# Substitutions in a minibinder against ParM

The binder covers a strongly basic patch of the chromosome segregation protein ParM from Enterobacterales. On one side, a helical surface presents arginines and a glutamate. On the other, strands and their connecting loop offer exposed backbone, more positive charges and a few hydrophobic side chains.

Target sequence: MENTTQHRNSSLQQDVLYVLLKIRARNRNPIPFTAIFTILNKGRSREIERPNLRISCRTLVERRLLLKYRDQRTLTVAYTLSDTGKELAETIRKGREEE

Starting design, a 94-residue minibinder: LRIEVRDMPEEEQEDYEEKAARLRRALRLRPGFGEGDEPPVLVEPEYDVTGEERLNYQARAPSGRLLAAHVPADASAEDKLEARRRLVEVARAQ

Here is the predicted structure of the unmutated complex.
């Protein structure tokens, strides 16, 4: 049995995966970094710092849990879940819904 | 094939420094690389928003400016070499 998800994921990294999974149900396009930032900050008592989110997204790409896309017109970045990232996000969602 | 050299987005410039540092560490296992007069040209695959894979070439100019050039990943070897050469040429002028 192979296990490719031995890495520990931070709370912020888990939130990114969860949000992208939820958006995926309605929008399969890559989701811009700025959209992720806006969504994650809704309803938070303490705002997420932009550099921390950038580092979290970078780490998730390095771990092959996200795919990175670039808009060549603006050089801005967007992300989707990889297949492995989707599997992990599904696990996170199930855990949260069961509480 | 037209190759445009552009400034790296500001939020990605810290990524270059970390990736260059990782490369320098790896190259210390191979004498003669990494810490000389010119920083390395980094290359990374990524997708554009249409889903096509592109290569993202990155380099630091002597001024400290961080520059990038993008080419389709399935471009010819000649076009890839030209992208790298053009990036270095522009960077050296900065």
């Amino acid at each position: 049995m192979e296990n490719t998800t031995q890495h520990r994921n931070s709370s912020l990294q888990q939130d990114v995966l969860y949000v992208l999974l939820k958006i995926r149900a309605r929008n399969r396009n890559p989701i811009p970094f700025t959209a992720i930032f806006t969504i994650l900050n809704k309803g938070r008592s303490r705002e997420i710092e932009r550099p921390n989110l950038r580092i979290s997204c970078r780490t998730l790409v390095e771990r092959r849990l996200l795919l990175k896309y670039r808009d060549q017109r603006t050089l801005t970045v967007a992300y989707t879940l990889s297949d492995t990232g989707k599997e992990l996000a599904e696990t996170i969602r199930k855990g949260r819904e069961e509480e | 094939l037209r190759i445009e050299v552009r400034d790296m987005p500001e939020e990605e410039q810290e990524d270059y420094e970390e990736k260059a540092a990782r490369l320098r560490r790896a190259l210390r296992l191979r004498p003669g690389f990494g810490e000389g007069d010119e920083p390395p040209v980094l290359v990374e695959p990524e997708y554009d928003v249409t889903g096509e894979e592109r290569l993202n070439y990155q380099a630091r100019a002597p001024s400290g400016r961080l520059l990038a050039a993008h080419v389709p990943a399935d471009a010819s070897a000649e076009d890839k070499l030209e992208a790298r050469r053009r990036l270095v040429e522009v960077a050296r002028a900065q």

All structures and changes in binding described here came from computation, not measurement. Each trial made one substitution in the template, meaning the best design up to that point, and was compared with it.

## 1. E18F

E18F, in the binder's first helix, ranked far worse than the starting design. The glutamate had formed a salt bridge with target R58, and with phenylalanine the binder could not be placed reliably. This template may have depended on that charge pair to position its helix.

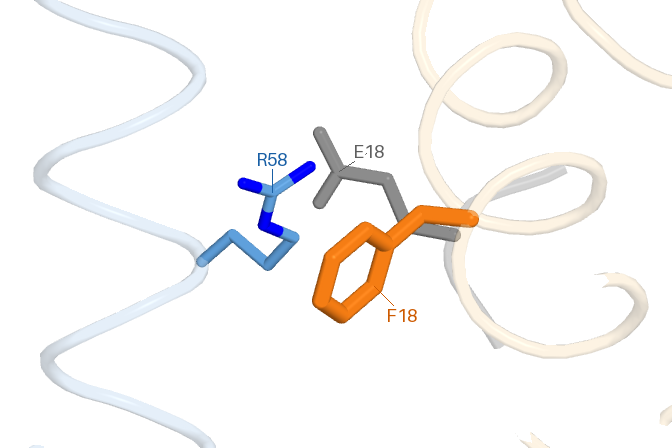
E18F near target R58, overlaid on the template's pose, with the old side chain gray, the new one orange and target residues blue. In every panel, a dashed line is a polar contact in that particular model; the discussion ignores those that don't recur across predictions.

## 2. Y47V

Predicted affinity was lower with Y47V, in the binder's first strand. The tyrosine had rested against target L67 and Y69, while its backbone hydrogen-bonded to those of target K68 and R70. The variant's placement was uncertain. Valine suits strands, but was probably too short to cover the same hydrophobic surface.

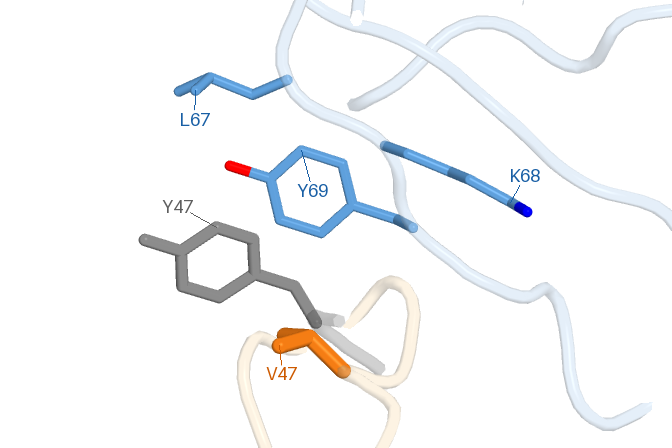
Y47V beside target L67, K68 and Y69.

## 3. Y47E

At the same position, Y47E was computed to be highly unfavorable, and no dependable complex emerged. An acid might seem suited to a basic target, but this side chain had faced target L67 and Y69. As with valine, the likely cost was the aromatic ring's packing, perhaps compounded by placing a charge against nonpolar atoms.

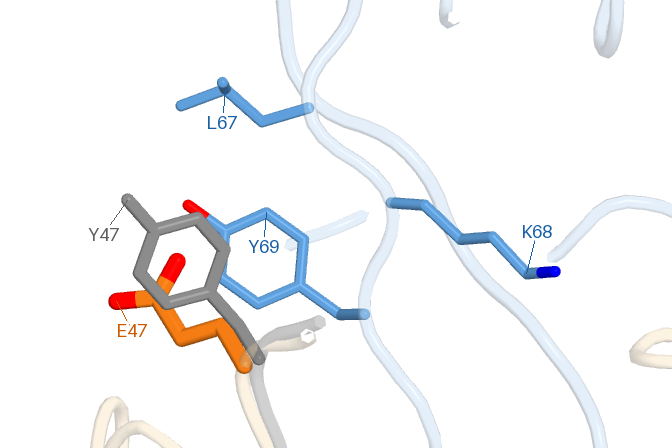
Y47E overlaid on the template's pose, with target L67, K68 and Y69.

## 4. E46I

E46I, one residue earlier in that strand, was predicted to be very harmful. The glutamate had both lain against target R70 and formed a salt bridge with it. Isoleucine offered bulk without charge, and the binding mode became unclear, suggesting that the charge pair mattered.

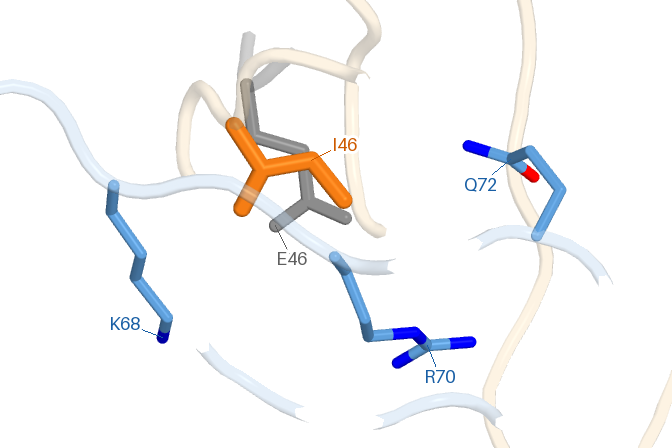
E46I with target K68, R70 and Q72.

## 5. V49R

V49R, in the loop after the binder's first strand, ranked worse. Valine had touched target D71 and shared a backbone hydrogen bond with target R70. Arginine could in principle have paired with the aspartate, but no convincing arrangement appeared. The surrounding positive charge may have outweighed that attraction.

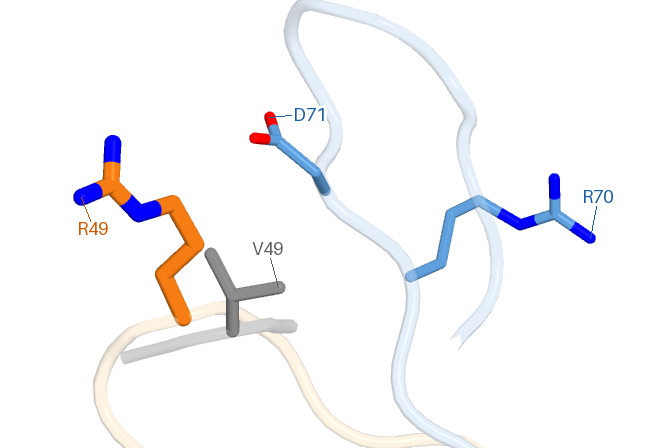
V49R next to target R70 and D71.

## 6. G51F

In the binder's second strand, G51F was computed to be unfavorable. Glycine had only grazed target Y69. The variant adopted a different pose, in which phenylalanine made marginal contact with target R70. The ring apparently gained too little packing to compensate for the rearrangement, and the starting design remained the template.

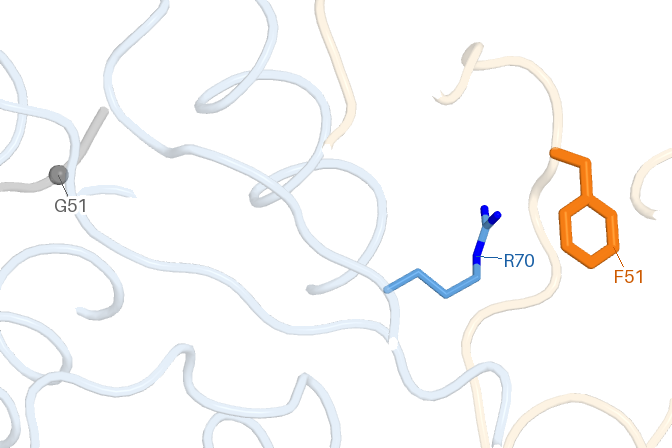
G51F near target R70, with the old binder overlaid on the new pose.

## 7. R28G

R28G, in a binder loop, ranked better and became the template. Neither residue made a lasting contact with the target. Elsewhere, binder D48 gained packing against target Q72, as did binder H70 against target L75. The salt bridges from binder E12 to target K68 and from binder E14 to target R54 disappeared, along with the packing of binder D15 against target R58.

These mixed changes did not clearly explain the gain. Removing a positive charge may have eased repulsion from the basic target, or glycine may have let the loop relax.

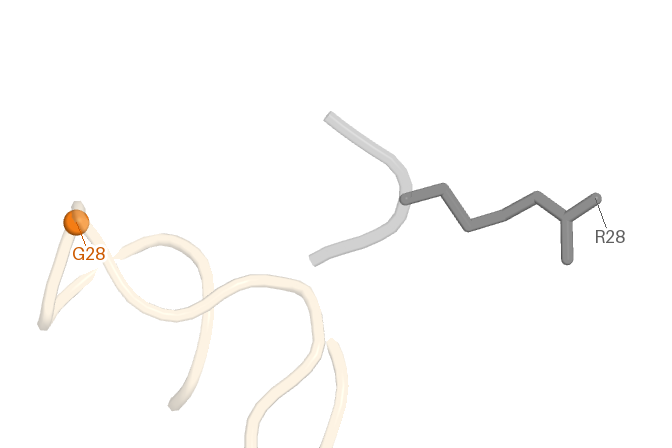
R28G, with the old binder overlaid on the new pose and no target residue close enough to draw.

## 8. R6L

Predicted affinity was much lower with R6L, in a loop near the binder's N-terminus. The arginine had hydrogen-bonded to target Q72, including its backbone, and leaned on target L75. The variant had no well-defined position on the target. Leucine's side chain cannot donate hydrogen bonds, so their loss plausibly outweighed any benefit of shedding a positive charge.

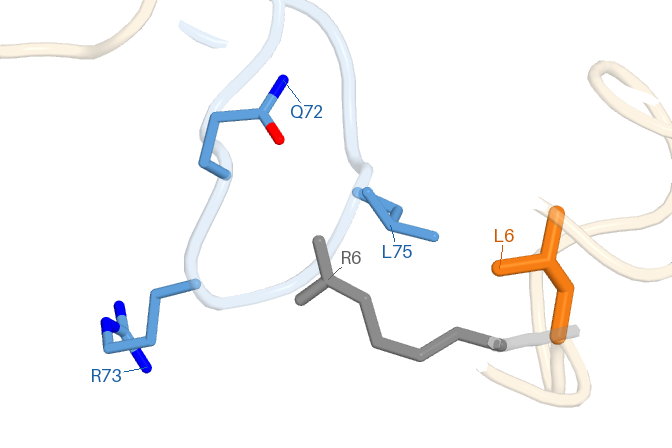
R6L overlaid on the template's pose, with target Q72, R73 and L75.

## 9. E12R

E12R, a charge reversal in the binder's first helix, ranked far worse. It removed a salt bridge to target R70 and left the complex poorly defined. The simplest reading was that attraction had turned into repulsion between two arginines.

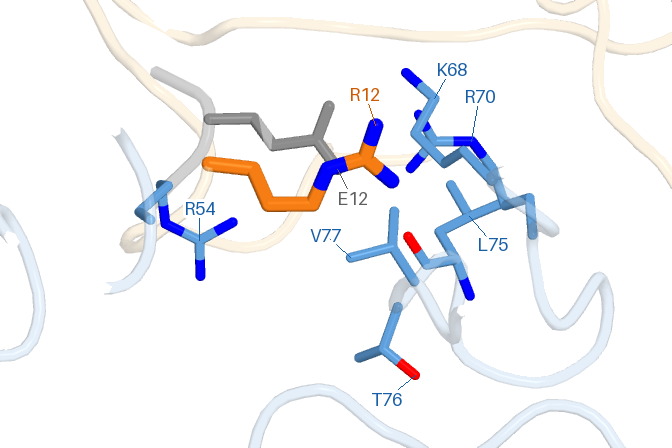
E12R overlaid on the template's pose, among target R54, K68, R70, L75, T76 and V77.

## 10. D48W

In the binder's first strand, D48W was predicted to be strongly harmful. Aspartate had sat against target Q72, whereas the tryptophan variant could not be positioned with confidence. The large ring may have crowded the target loop, and losing a negative charge may have added to the cost.

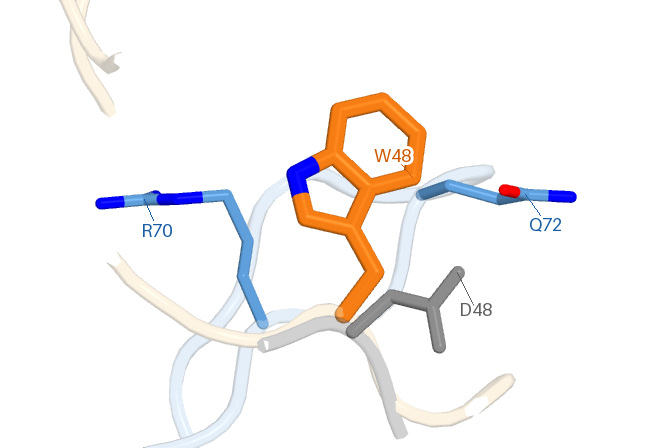
D48W beside target R70 and Q72.

## 11. E18F

E18F, now made in the template carrying R28G, was predicted to be helpful and was carried forward. Phenylalanine replaced the salt bridge to target R58 with packing against the same residue, and binder M8 gained contact with target L75. An aromatic ring can suit arginine by covering its aliphatic stem or facing its flat, charged end.

The same substitution had ranked far worse in trial 1, and the two templates differed only by R28G. Perhaps removing that arginine made an acid dispensable, or adjusted the fit enough to accommodate the ring. The contacts did not settle which.

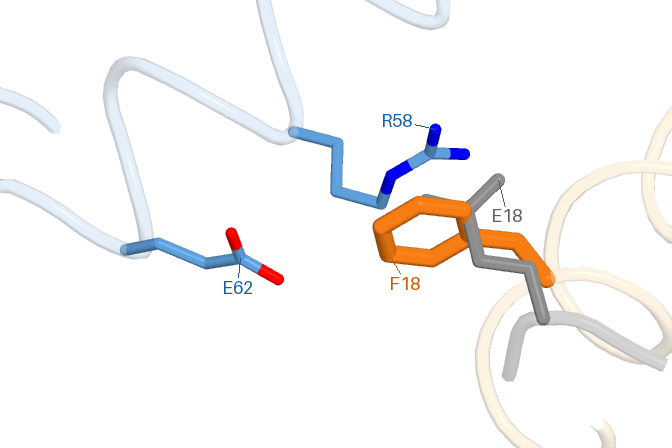
E18F with target R58 and E62.

## 12. V49I

V49I was predicted to be harmless but no real gain, so the template kept its valine. Isoleucine preserved the binder loop's backbone hydrogen bond to target R70 and its packing against target D71, while losing a contact that valine made with target Y69 in this template. Both side chains branch at the beta carbon, which may explain their similar standing.

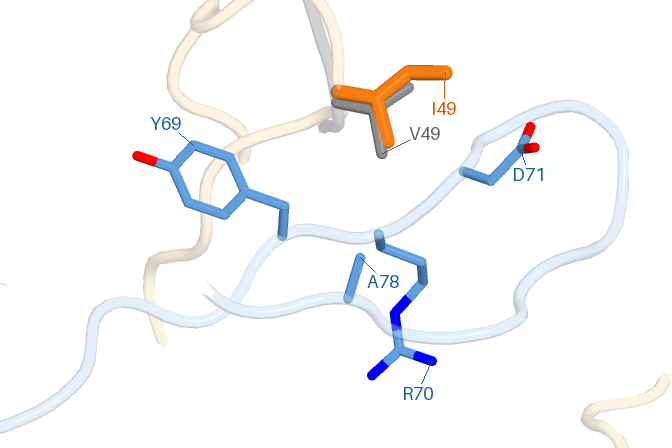
V49I among target Y69, R70, D71 and A78.

## 13. V49L

Predicted affinity was higher with V49L, which joined R28G and E18F in the template. Leucine lay against target R70 and D71, giving up valine's contact with target Y69 and its backbone hydrogen bond to target R70. Nearby, binder Y47 recovered two contacts seen in the starting design: packing against target L67 and a backbone hydrogen bond with target K68. Binder K19 also came to rest against target R58.

Leucine is the same size as isoleucine but branches farther from the backbone. Shape therefore seemed to make the difference, possibly by letting the adjoining strand sit better.

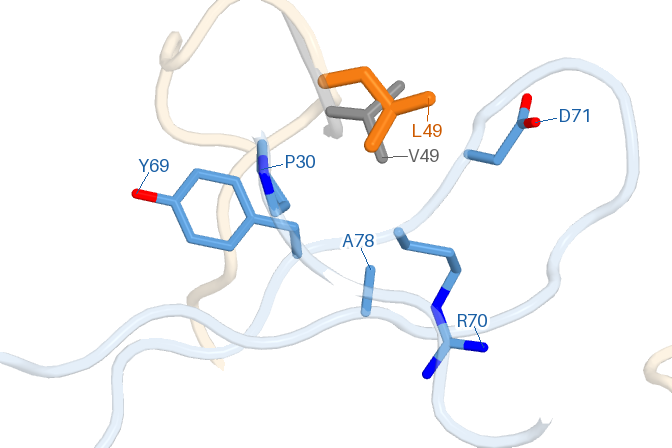
V49L among target P30, Y69, R70, D71 and A78.

## 14. L49K

L49K was computed to be very unfavorable. Leucine's packing against target R70 and D71 gave way to an uncertain binding mode. Together with V49R, this suggested that the position preferred a nonpolar side chain to a long, positive one, despite the nearby aspartate.

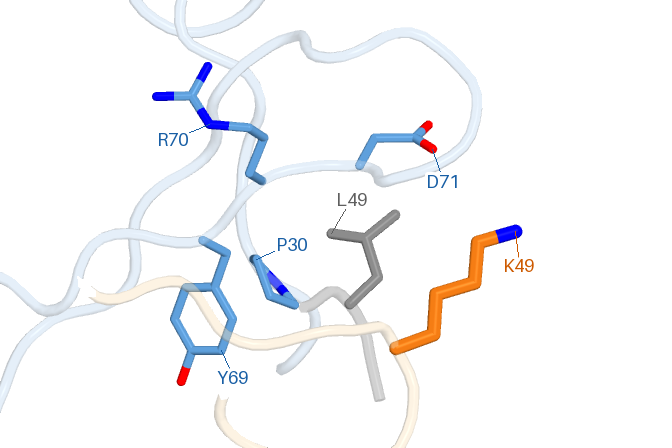
L49K overlaid on the template's pose, with target P30, Y69, R70 and D71.

## 15. H70K

H70K, in the binder's third strand, ranked much worse. Histidine had nestled against target Q72, and the lysine variant yielded no trustworthy placement. Exchanging a compact, mostly neutral ring for a flexible cation may have both removed packing and repelled target R70.

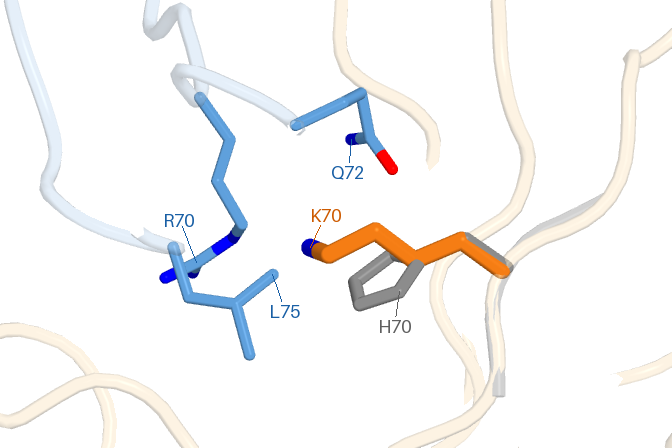
H70K overlaid on the template's pose, with target R70, Q72 and L75.

## 16. E46P

Predicted affinity was far lower with E46P, in the binder's first strand. The glutamate had supplied packing and a salt bridge to target R70, and without it the complex was again unresolved. Like isoleucine, proline removed the charge, the likely shared cause. Its constrained backbone may also have distorted the strand.

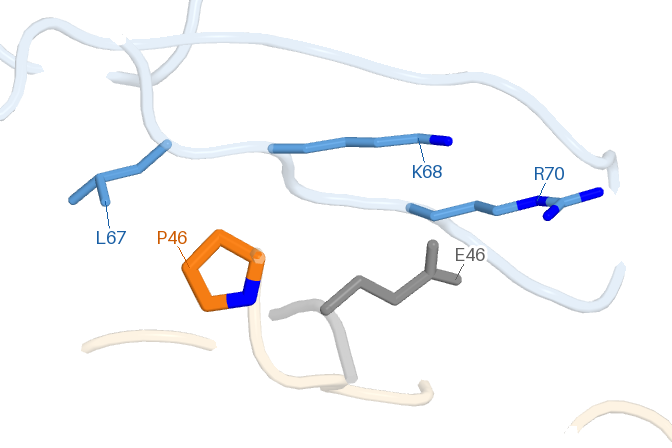
E46P beside target L67, K68 and R70.

## What the predictions favor

The best design was R28G+E18F+V49L, from trial 13. It ranked far better than the start, and its interface was modelled with confidence.

Final sequence: LRIEVRDMPEEEQEDYEFKAARLRRALGLRPGFGEGDEPPVLVEPEYDLTGEERLNYQARAPSGRLLAAHVPADASAEDKLEARRRLVEVARAQ

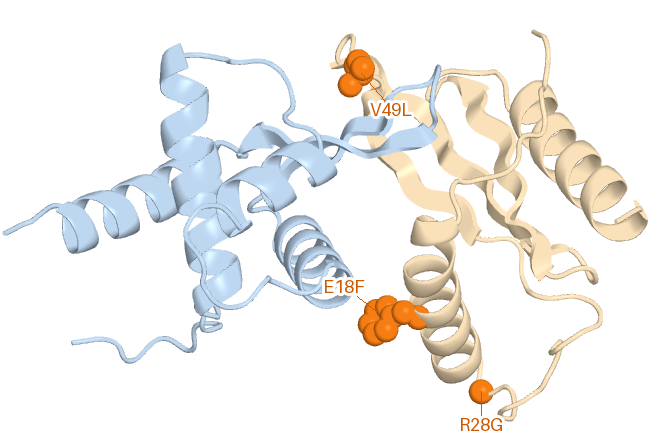
The final complex, with the target pale blue, the binder pale orange and the side chains that differ from the start as orange spheres.

Along the target's strands, the predictions favored a binder strand that paired backbone to backbone, with aromatic Y47 covering target L67 and Y69. Leucine was the best residue tried at binder position 49. Acids at binder positions 12 and 46 held target R70. At the target's loop, binder R6 supplied hydrogen bonds to Q72 and binder H70 packed against it, while binder M8 and P9 covered target L75.

On the helical side, binder D15 paired with target R58 and binder R22 with target E62, although neither was varied. Phenylalanine at binder position 18 was favored against target R58, but only once glycine occupied binder position 28, outside the interface.

The predictions argued against new positive charges at binder positions 12, 49 and 70, bulky aromatics at 48 and 51, and giving up the hydrogen bonds of R6, the acid at 46 or the ring at 47. Overall, they favored a binder that met this basic surface with well-placed acids and closely fitting nonpolar side chains.